# A minibinder on a strand edge of galactose oxidase

The surface covered by the binder, on galactose oxidase from Rotaria, consisted of β-strands and their connecting loops, with one strand edge available for backbone pairing. The sequence used may represent a single domain of the protein.

Target sequence: MTRTRAAHTAILLSSGKVLVTGGETYPNVWASCEIYDPSTGKWNNVTSMTEERSSHTTTLLKSGKVLATGGYGNTRSWDSSEIYDPSTGKWNPSARLSKARVYHTATLLNSGKVLVIGGE

Starting minibinder, 94 residues: QNPDDFVEVVVIDDGQVVKRLRFTKGSEPSYANDLVEIVKEIIKDGESPEQVRNIIIQMATELKKYGMDKLAEEFLKKATAVLAAAIEEEKKNQ

Modelled complex:
Amino acid sequence: MTRTRAAHTAILLSSGKVLVTGGETYPNVWASCEIYDPSTGKWNNVTSMTEERSSHTTTLLKSGKVLATGGYGNTRSWDSSEIYDPSTGKWNPSARLSKARVYHTATLLNSGKVLVIGGE
Amino acid sequence: QNPDDFVEVVVIDDGQVVKRLRFTKGSEPSYANDLVEIVKEIIKDGESPEQVRNIIIQMATELKKYGMDKLAEEFLKKATAVLAAAIEEEKKNQ
Repeated sequence: MTRTRAAHTAILLSSGKVLVTGGETYPNVWASCEIYDPSTGKWNNVTSMTEERSSHTTTLLKSGKVLATGGYGNTRSWDSSEIYDPSTGKWNPSARLSKARVYHTATLLNSGKVLVIGGE
Repeated sequence: QNPDDFVEVVVIDDGQVVKRLRFTKGSEPSYANDLVEIVKEIIKDGESPEQVRNIIIQMATELKKYGMDKLAEEFLKKATAVLAAAIEEEKKNQ
């Protein structure tokens, strides 16, 4: 990684590259993302998420897209989610939870659906 | 106002919420049936027994964490029975 991050997510893409999203470096929470390419051994910056997120979850969908859900930002916790599309390099808004969530779980099911379990 | 303790289980399909369950400390143990239906759907959709077990544990753990012990116990009892039946059916197909 070209940036020190804690409580970020790292997820293996269908391409074999690793997407790293968000996280924090006290006192900042990041929206930025990086991709590690094992064929070159290099990290590259990619499009940022729409919200800065730490302690969020990411889930690789069967479509090859990545769902980022919840977490907290610099001033509040998020009930939002957004989807990264590797073919466009962009994040787009997705489903909302009933309330802002930190430290929830998200599981990709064999059906392609995502199960989110959490409390507050 | 926070924390009004609750547990939520949400199923998202193609970016859209298709099921949402919410439980509080006042929820009757019989509401476990709604969670068991999610477990049945996951099994029907071909999820591995190991992953189904992990999901059952995650649901029960979250319920217990927020003080819904009777609901969690009822869910564990029913969901474990559903998984055991599914495993036995898989053995017949081998």

The binder's first strand ran along the target's Val114 to Gly118, and its Glu8 reached the target's Ser98 and Arg101. Its first helix met the target around Leu109 and Ser111, while its second lay across Leu115 and Ile117.

All structures and binding effects described here came from computational prediction, not laboratory experiment. Each mutant was built on the baseline, the best design up to that point, and compared with it.

## The paired strand and the flanking helices

The first mutant, changing the binder's valine 11 to isoleucine and glutamine 58 to arginine, was predicted to leave binding about the same. Ile11 rested against the target's Lys113 as valine had. Arg58 lay against the target's Thr105 and Ile117 and hydrogen-bonded to Thr107, all of which glutamine had only grazed. The added contacts brought no evident gain, and neither substitution was kept.

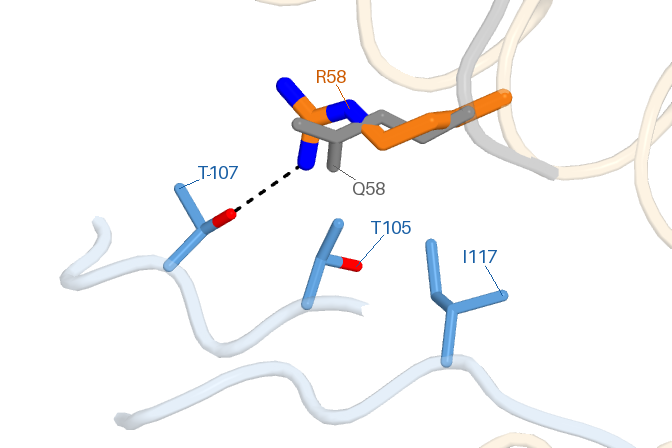
Glutamine 58 to arginine, with the old side chain in gray, the new one in orange and the target's Thr105, Thr107 and Ile117 in blue. In every panel, a dashed line is a polar contact in that particular model; only those that persist from model to model count as bonds in the text.

Changing isoleucine 12 to tyrosine was predicted to impair binding. Isoleucine had touched the target's Ala95 while its backbone paired with Val114. The mutant could not be placed reliably on the target, so there were no dependable contacts to explain the decline, and it was set aside.

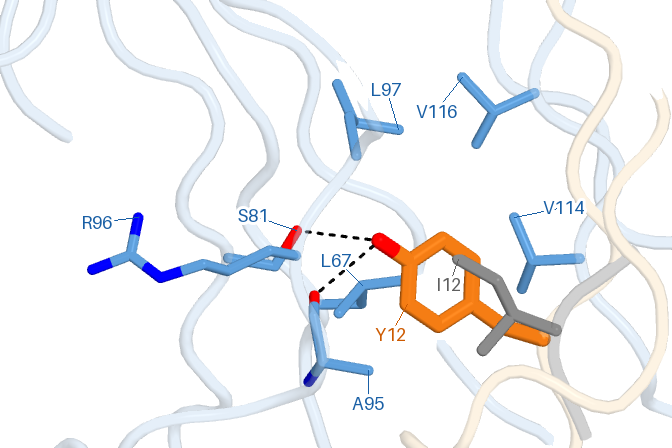
Isoleucine 12 to tyrosine, near the target's Leu67, Ser81, Ala95, Leu97 and Val116.

Together, glutamate 8 to histidine and valine 10 to phenylalanine were predicted to be harmless but no help. His8 still hydrogen-bonded to the target's Arg101, but the salt bridge and the bonds to Ser98 were gone. Phe10 preserved the backbone pairing and added nonpolar contact with the target's Leu97 and Val116. Gain and loss may have cancelled, and the baseline stood.

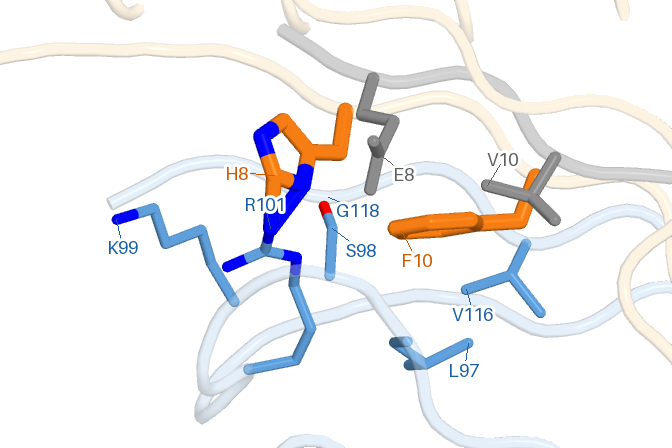
Glutamate 8 to histidine and valine 10 to phenylalanine, with the target's Leu97, Ser98, Arg101 and Val116.

A mutant combining aspartate 45 to threonine with methionine 59 to glutamine was expected to enhance affinity, and it became the baseline. Thr45, in the first helix, kept the contact with the target's Ser111. Gln59, in the second, only brushed the target's Ile117, where methionine had covered both Leu115 and Ile117.

Farther away, the binder's Phe6 and Glu8 exchanged backbone bonds to the target's Glu120 and Gly118 for bonds to Lys99 and Arg101. This reseating may have mattered, since the local contacts did not explain the gain, but neither substitution could be credited separately.

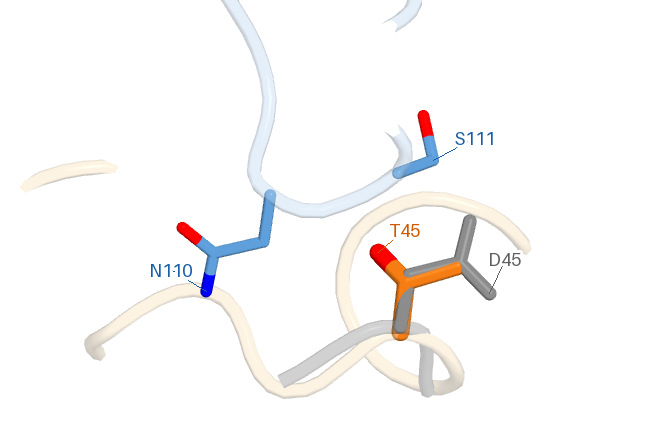
Aspartate 45 to threonine, beside the target's Asn110 and Ser111.

## The hairpin and its neighbors

Replacing glutamate 8 with leucine and arginine 20 with phenylalanine was predicted to impair binding severely. Glu8 had bonded to the target's Ser98 and Arg101, and Arg20, in the second strand, to Ser98 and the backbone of Arg96. The rejected mutant had no dependable placement. Neither new side chain could form such bonds, so loss of this polar network was a plausible cause.

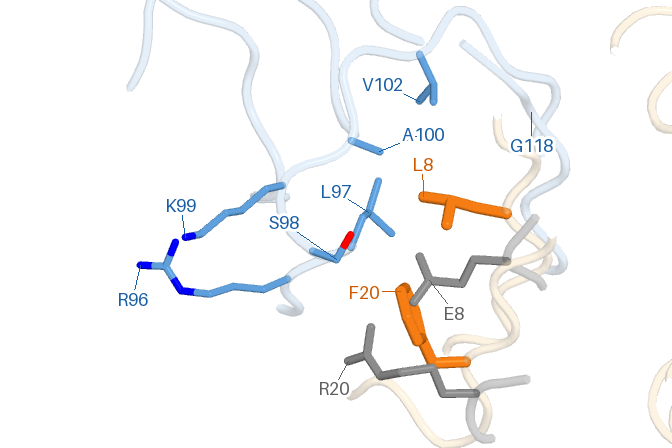
Glutamate 8 to leucine and arginine 20 to phenylalanine, by the target's Arg96, Leu97, Ser98 and Lys99.

Glycine 15 to alanine, paired with isoleucine 42 to arginine, was expected to reduce affinity sharply and was discarded. Gly15, in the turn between the strands, had bonded through its backbone to the target's Ser94 and Ala95, and Ile42 had leaned on the target's Leu109. The new binding arrangement was uncertain. Alanine may have strained a turn suited to glycine, or arginine may have spoiled a hydrophobic contact.

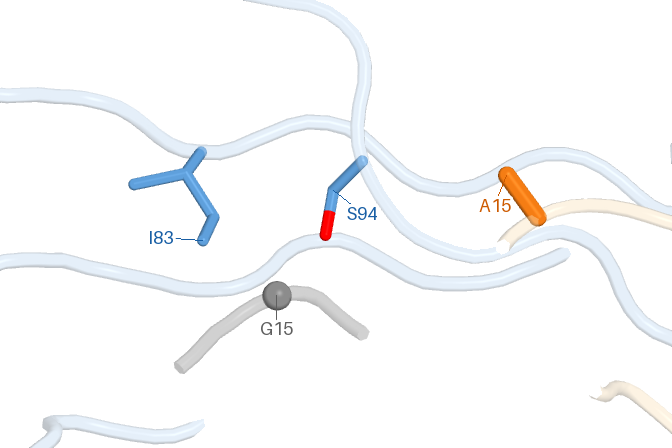
Glycine 15 to alanine, laid onto the earlier design's pose near the target's Ile83 and Ser94.

The pairing of isoleucine 12 to valine with valine 18 to methionine was predicted to be very harmful and was not retained. Ile12 had contacted the target's Ala95, whereas Val18 had scarcely reached Lys113. No trustworthy complex emerged. Valine may have filled too little space at position 12, but methionine could also have disturbed the binder's second strand.

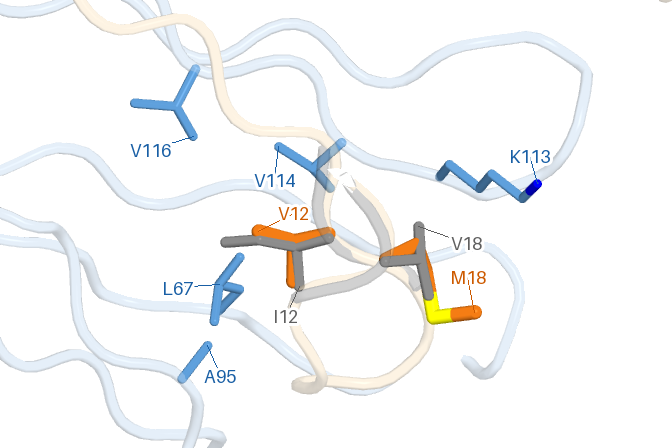
Isoleucine 12 to valine and valine 18 to methionine, with the target's Leu67, Ala95, Lys113, Val114 and Val116.

## The rim and the helical face

Threonine 45 to asparagine, along with glutamine 51 to serine, was predicted to have little effect on binding. Asn45 touched the target's Ser111, as threonine and aspartate had, and Ser51 gave up a marginal contact with the target's Thr107. Both sites seemed tolerant of small polar residues, and the baseline was retained.

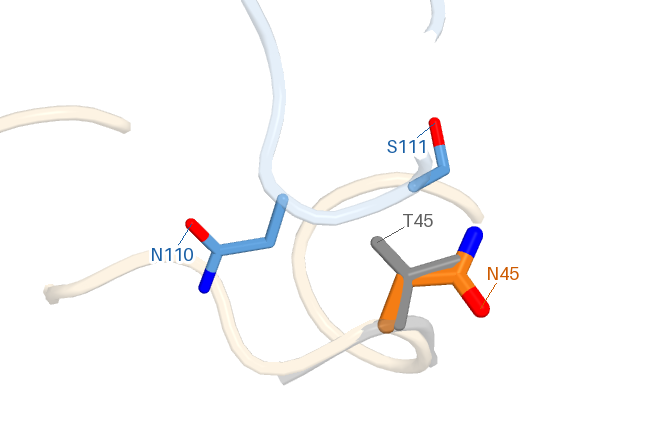
Threonine 45 to asparagine, next to the target's Asn110 and Ser111.

Affinity was expected to stay level when glutamine 16 was changed to lysine and proline 49 to leucine. Lys16 skimmed the target's Ala95 just as glutamine had, and position 49 made no lasting contact with either side chain. Both probably lay too far out to matter, and neither change was adopted.

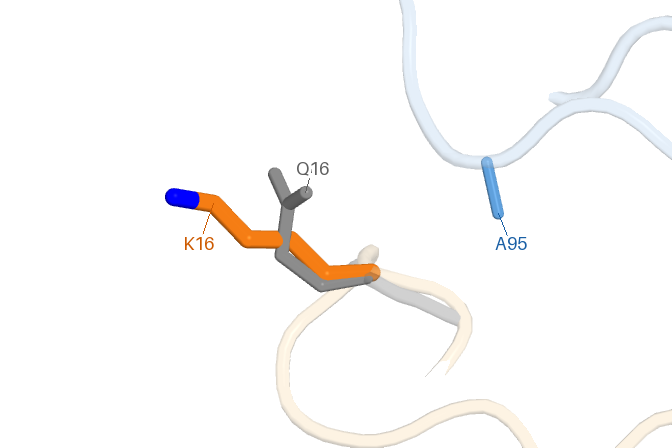
Glutamine 16 to lysine, near the target's Ala95.

The single substitution of isoleucine 55 to tyrosine was predicted to be neutral and was not carried forward. The ring kept the contact with the target's Leu115 and extended to Ile117, which the binder's Val9 also met, while the binder's Gln58 lost contact with the target's Thr105. This hydrophobic patch apparently accepted extra bulk without rewarding it.

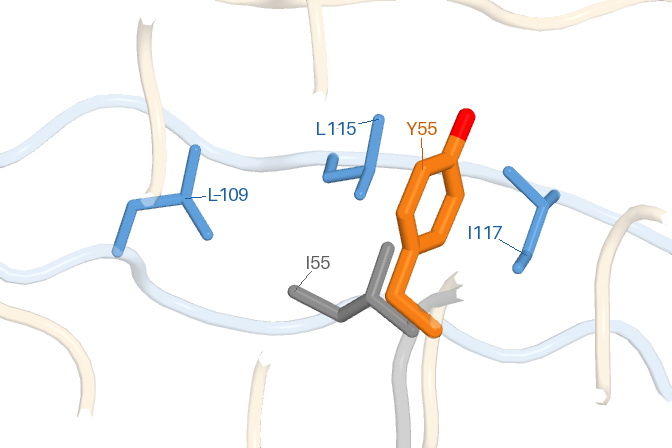
Isoleucine 55 to tyrosine, over the target's Leu109, Leu115 and Ile117.

Shortening glutamate 47 to aspartate was expected to leave affinity essentially unchanged. The smaller acid, in the loop between the helices, still lay against the target's Leu109 and Asn110 and bonded to the latter's backbone, although the binder's Gly46 lost its own bond to Asn110. Either length seemed to serve, and glutamate stayed in the baseline.

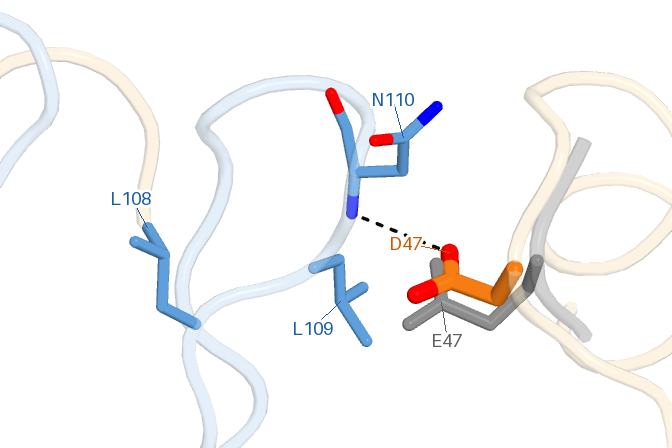
Glutamate 47 to aspartate, beside the target's Leu108, Leu109 and Asn110.

## The strand edge and the surfaces on either side

Isoleucine 12 to tyrosine, now made in the baseline carrying Thr45 and Gln59, was predicted to improve binding and was adopted. Isoleucine's side chain had reached only the target's Ala95. Tyrosine also met Leu67, Leu97 and Val116 and hydrogen-bonded to Ser81 and the Ala95 backbone, with the pairing to Val114 intact. The binder's Val17 gained contact with Ala95 too.

An aromatic ring with a hydroxyl tip appeared to suit this nonpolar recess with polar edges. Yet the same substitution had been unfavorable in the starting design, so its value depended on context, perhaps on how the strand was seated.

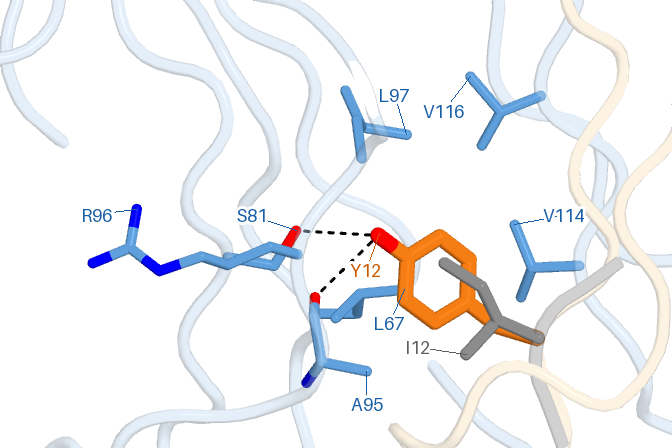
Isoleucine 12 to tyrosine, among the target's Leu67, Ser81, Ala95, Leu97 and Val116.

Turning glutamine 58 to phenylalanine was expected to reduce affinity, and the change was dropped. In this baseline, Gln58 touched the target's Thr105 and Ile117 and hydrogen-bonded to Thr105. The ring kept both contacts and added Gly118, but could not make the bond. Together with the earlier tolerance of arginine, this suggested a preference for a side chain able to bond to the nearby threonines.

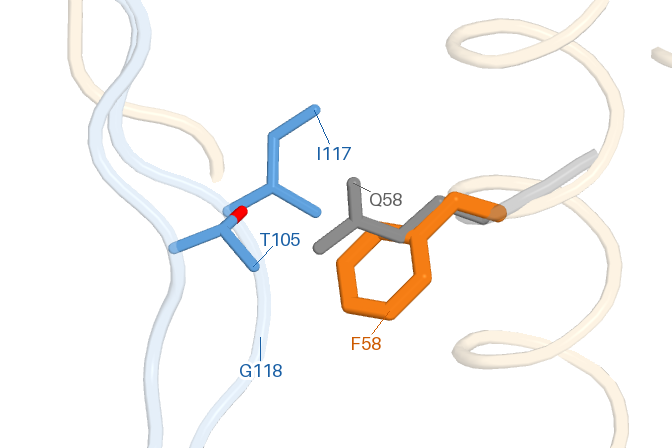
Glutamine 58 to phenylalanine, against the target's Thr105, Ile117 and Gly118.

A mutant carrying arginine 22 to isoleucine, threonine 45 to aspartate and glutamate 47 to aspartate was predicted to be helpful and became the baseline. Ile22 lightly touched the target's Ser98, whereas arginine had made no steady contact. The restored Asp45 stayed against the target's Ser111 and gained a backbone bond to Asn110, as the binder's Gly46 lost one. Asp47 preserved glutamate's contacts. These small shifts did not clearly explain the gain, and only Asp47 had been tried alone, without effect in an earlier baseline.

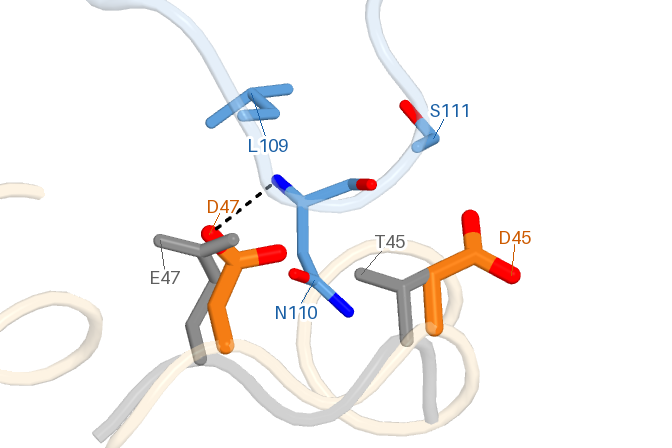
Threonine 45 to aspartate and glutamate 47 to aspartate, along the target's Leu109, Asn110 and Ser111.

Valine 10 to isoleucine, combined with tyrosine 66 to phenylalanine, was predicted to impair binding greatly and was rejected. Ile10 kept valine's contact with the target's Leu97 and its pairing with Val116. Phe66, lacking the hydroxyl, lost the hydrogen bond to the backbone of the target's Gly119, and the binder's Gln58 slipped off the target's Ile117. The missing bond was a likely contributor, though crowding by isoleucine could not be excluded.

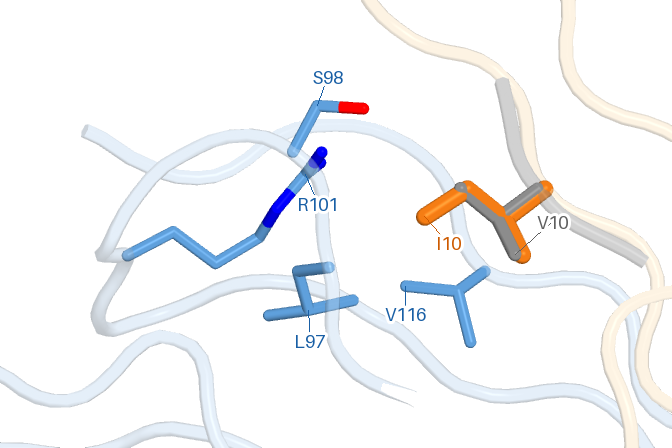
Valine 10 to isoleucine, with the target's Leu97, Ser98, Arg101 and Val116.

On its own, valine 10 to alanine was predicted to be harmful, so valine remained. The backbone still paired with the target's Val116, but the methyl group no longer reached Leu97. The position evidently contributed through hydrophobic contact as well as strand pairing.

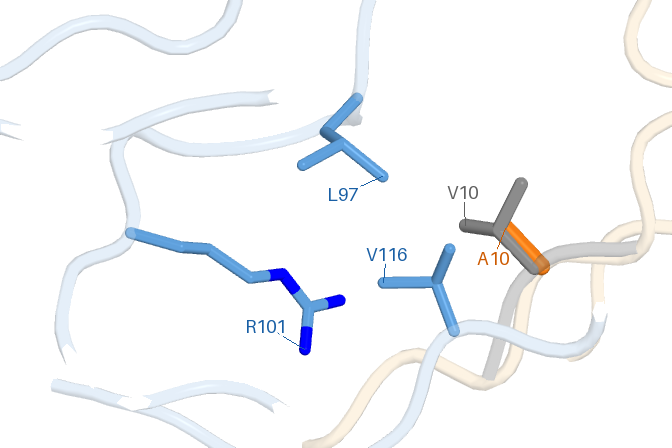
Valine 10 to alanine, near the target's Leu97, Arg101 and Val116.

Changing both valine 7 and valine 11 to proline was expected to reduce affinity drastically, and the mutant was discarded. Position 7 had no steady contact before or after, while Pro11 lost valine's contact with the target's Lys113. The binder shifted, and its Phe6 and Arg20 lost interactions with the target's Ser98. Proline lacks an amide hydrogen and constrains the backbone, so it probably distorted the pairing strand.

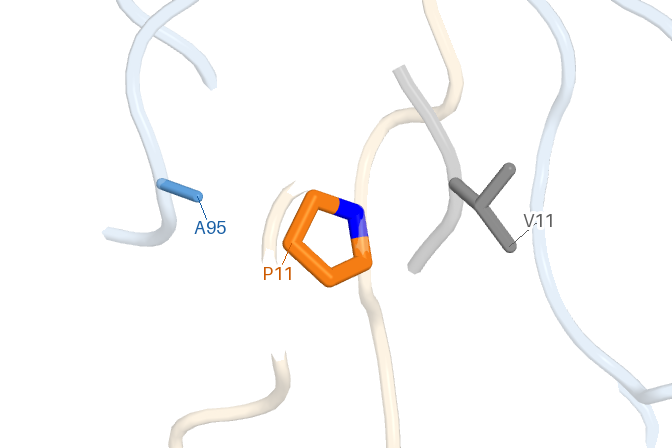
Valine 11 to proline, with the old binder laid onto the new pose near the target's Ala95.

## The interface as a whole

The best design differed from the start by isoleucine 12 to tyrosine, arginine 22 to isoleucine, glutamate 47 to aspartate and methionine 59 to glutamine. It was predicted to bind far better than the start, with a confidently modelled interface.

Its sequence: QNPDDFVEVVVYDDGQVVKRLIFTKGSEPSYANDLVEIVKEIIKDGDSPEQVRNIIIQQATELKKYGMDKLAEEFLKKATAVLAAAIEEEKKNQ

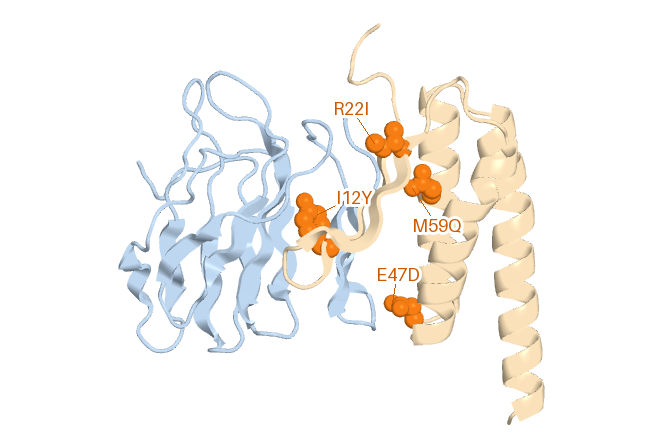
The whole final complex, with the target in pale blue, the binder in pale orange and the side chains that differ from the start as orange spheres.

Above all, the predictions favored a regular binder strand paired with the target's Val114 and Val116. On that strand they favored valine at position 10 against the target's Leu97 and, in the background carrying Gln59, tyrosine at position 12 reaching Leu67 and Ser81. The binder's Glu8 and Arg20 supplied polar partners for the target's Ser98 and its neighbors, and Gly15 held the turn against Ala95.

On the helices, the favored arrangement placed hydrophobic binder residues 42 and 55 over the target's Leu109 and Leu115, a hydrogen-bonding residue 58 near Thr105, and the hydroxyl of the binder's Tyr66 at the Gly119 backbone. Small polar or acidic side chains at binder positions 45 and 47 suited the target's Asn110 and Ser111.

The predictions argued against alanine at binder position 10 and phenylalanine at 58. With less certainty about the individual culprit, they also disfavored prolines in the pairing strand, nonpolar replacements at both 8 and 20, alanine at 15, arginine at 42, valine at 12 and removal of the hydroxyl at 66.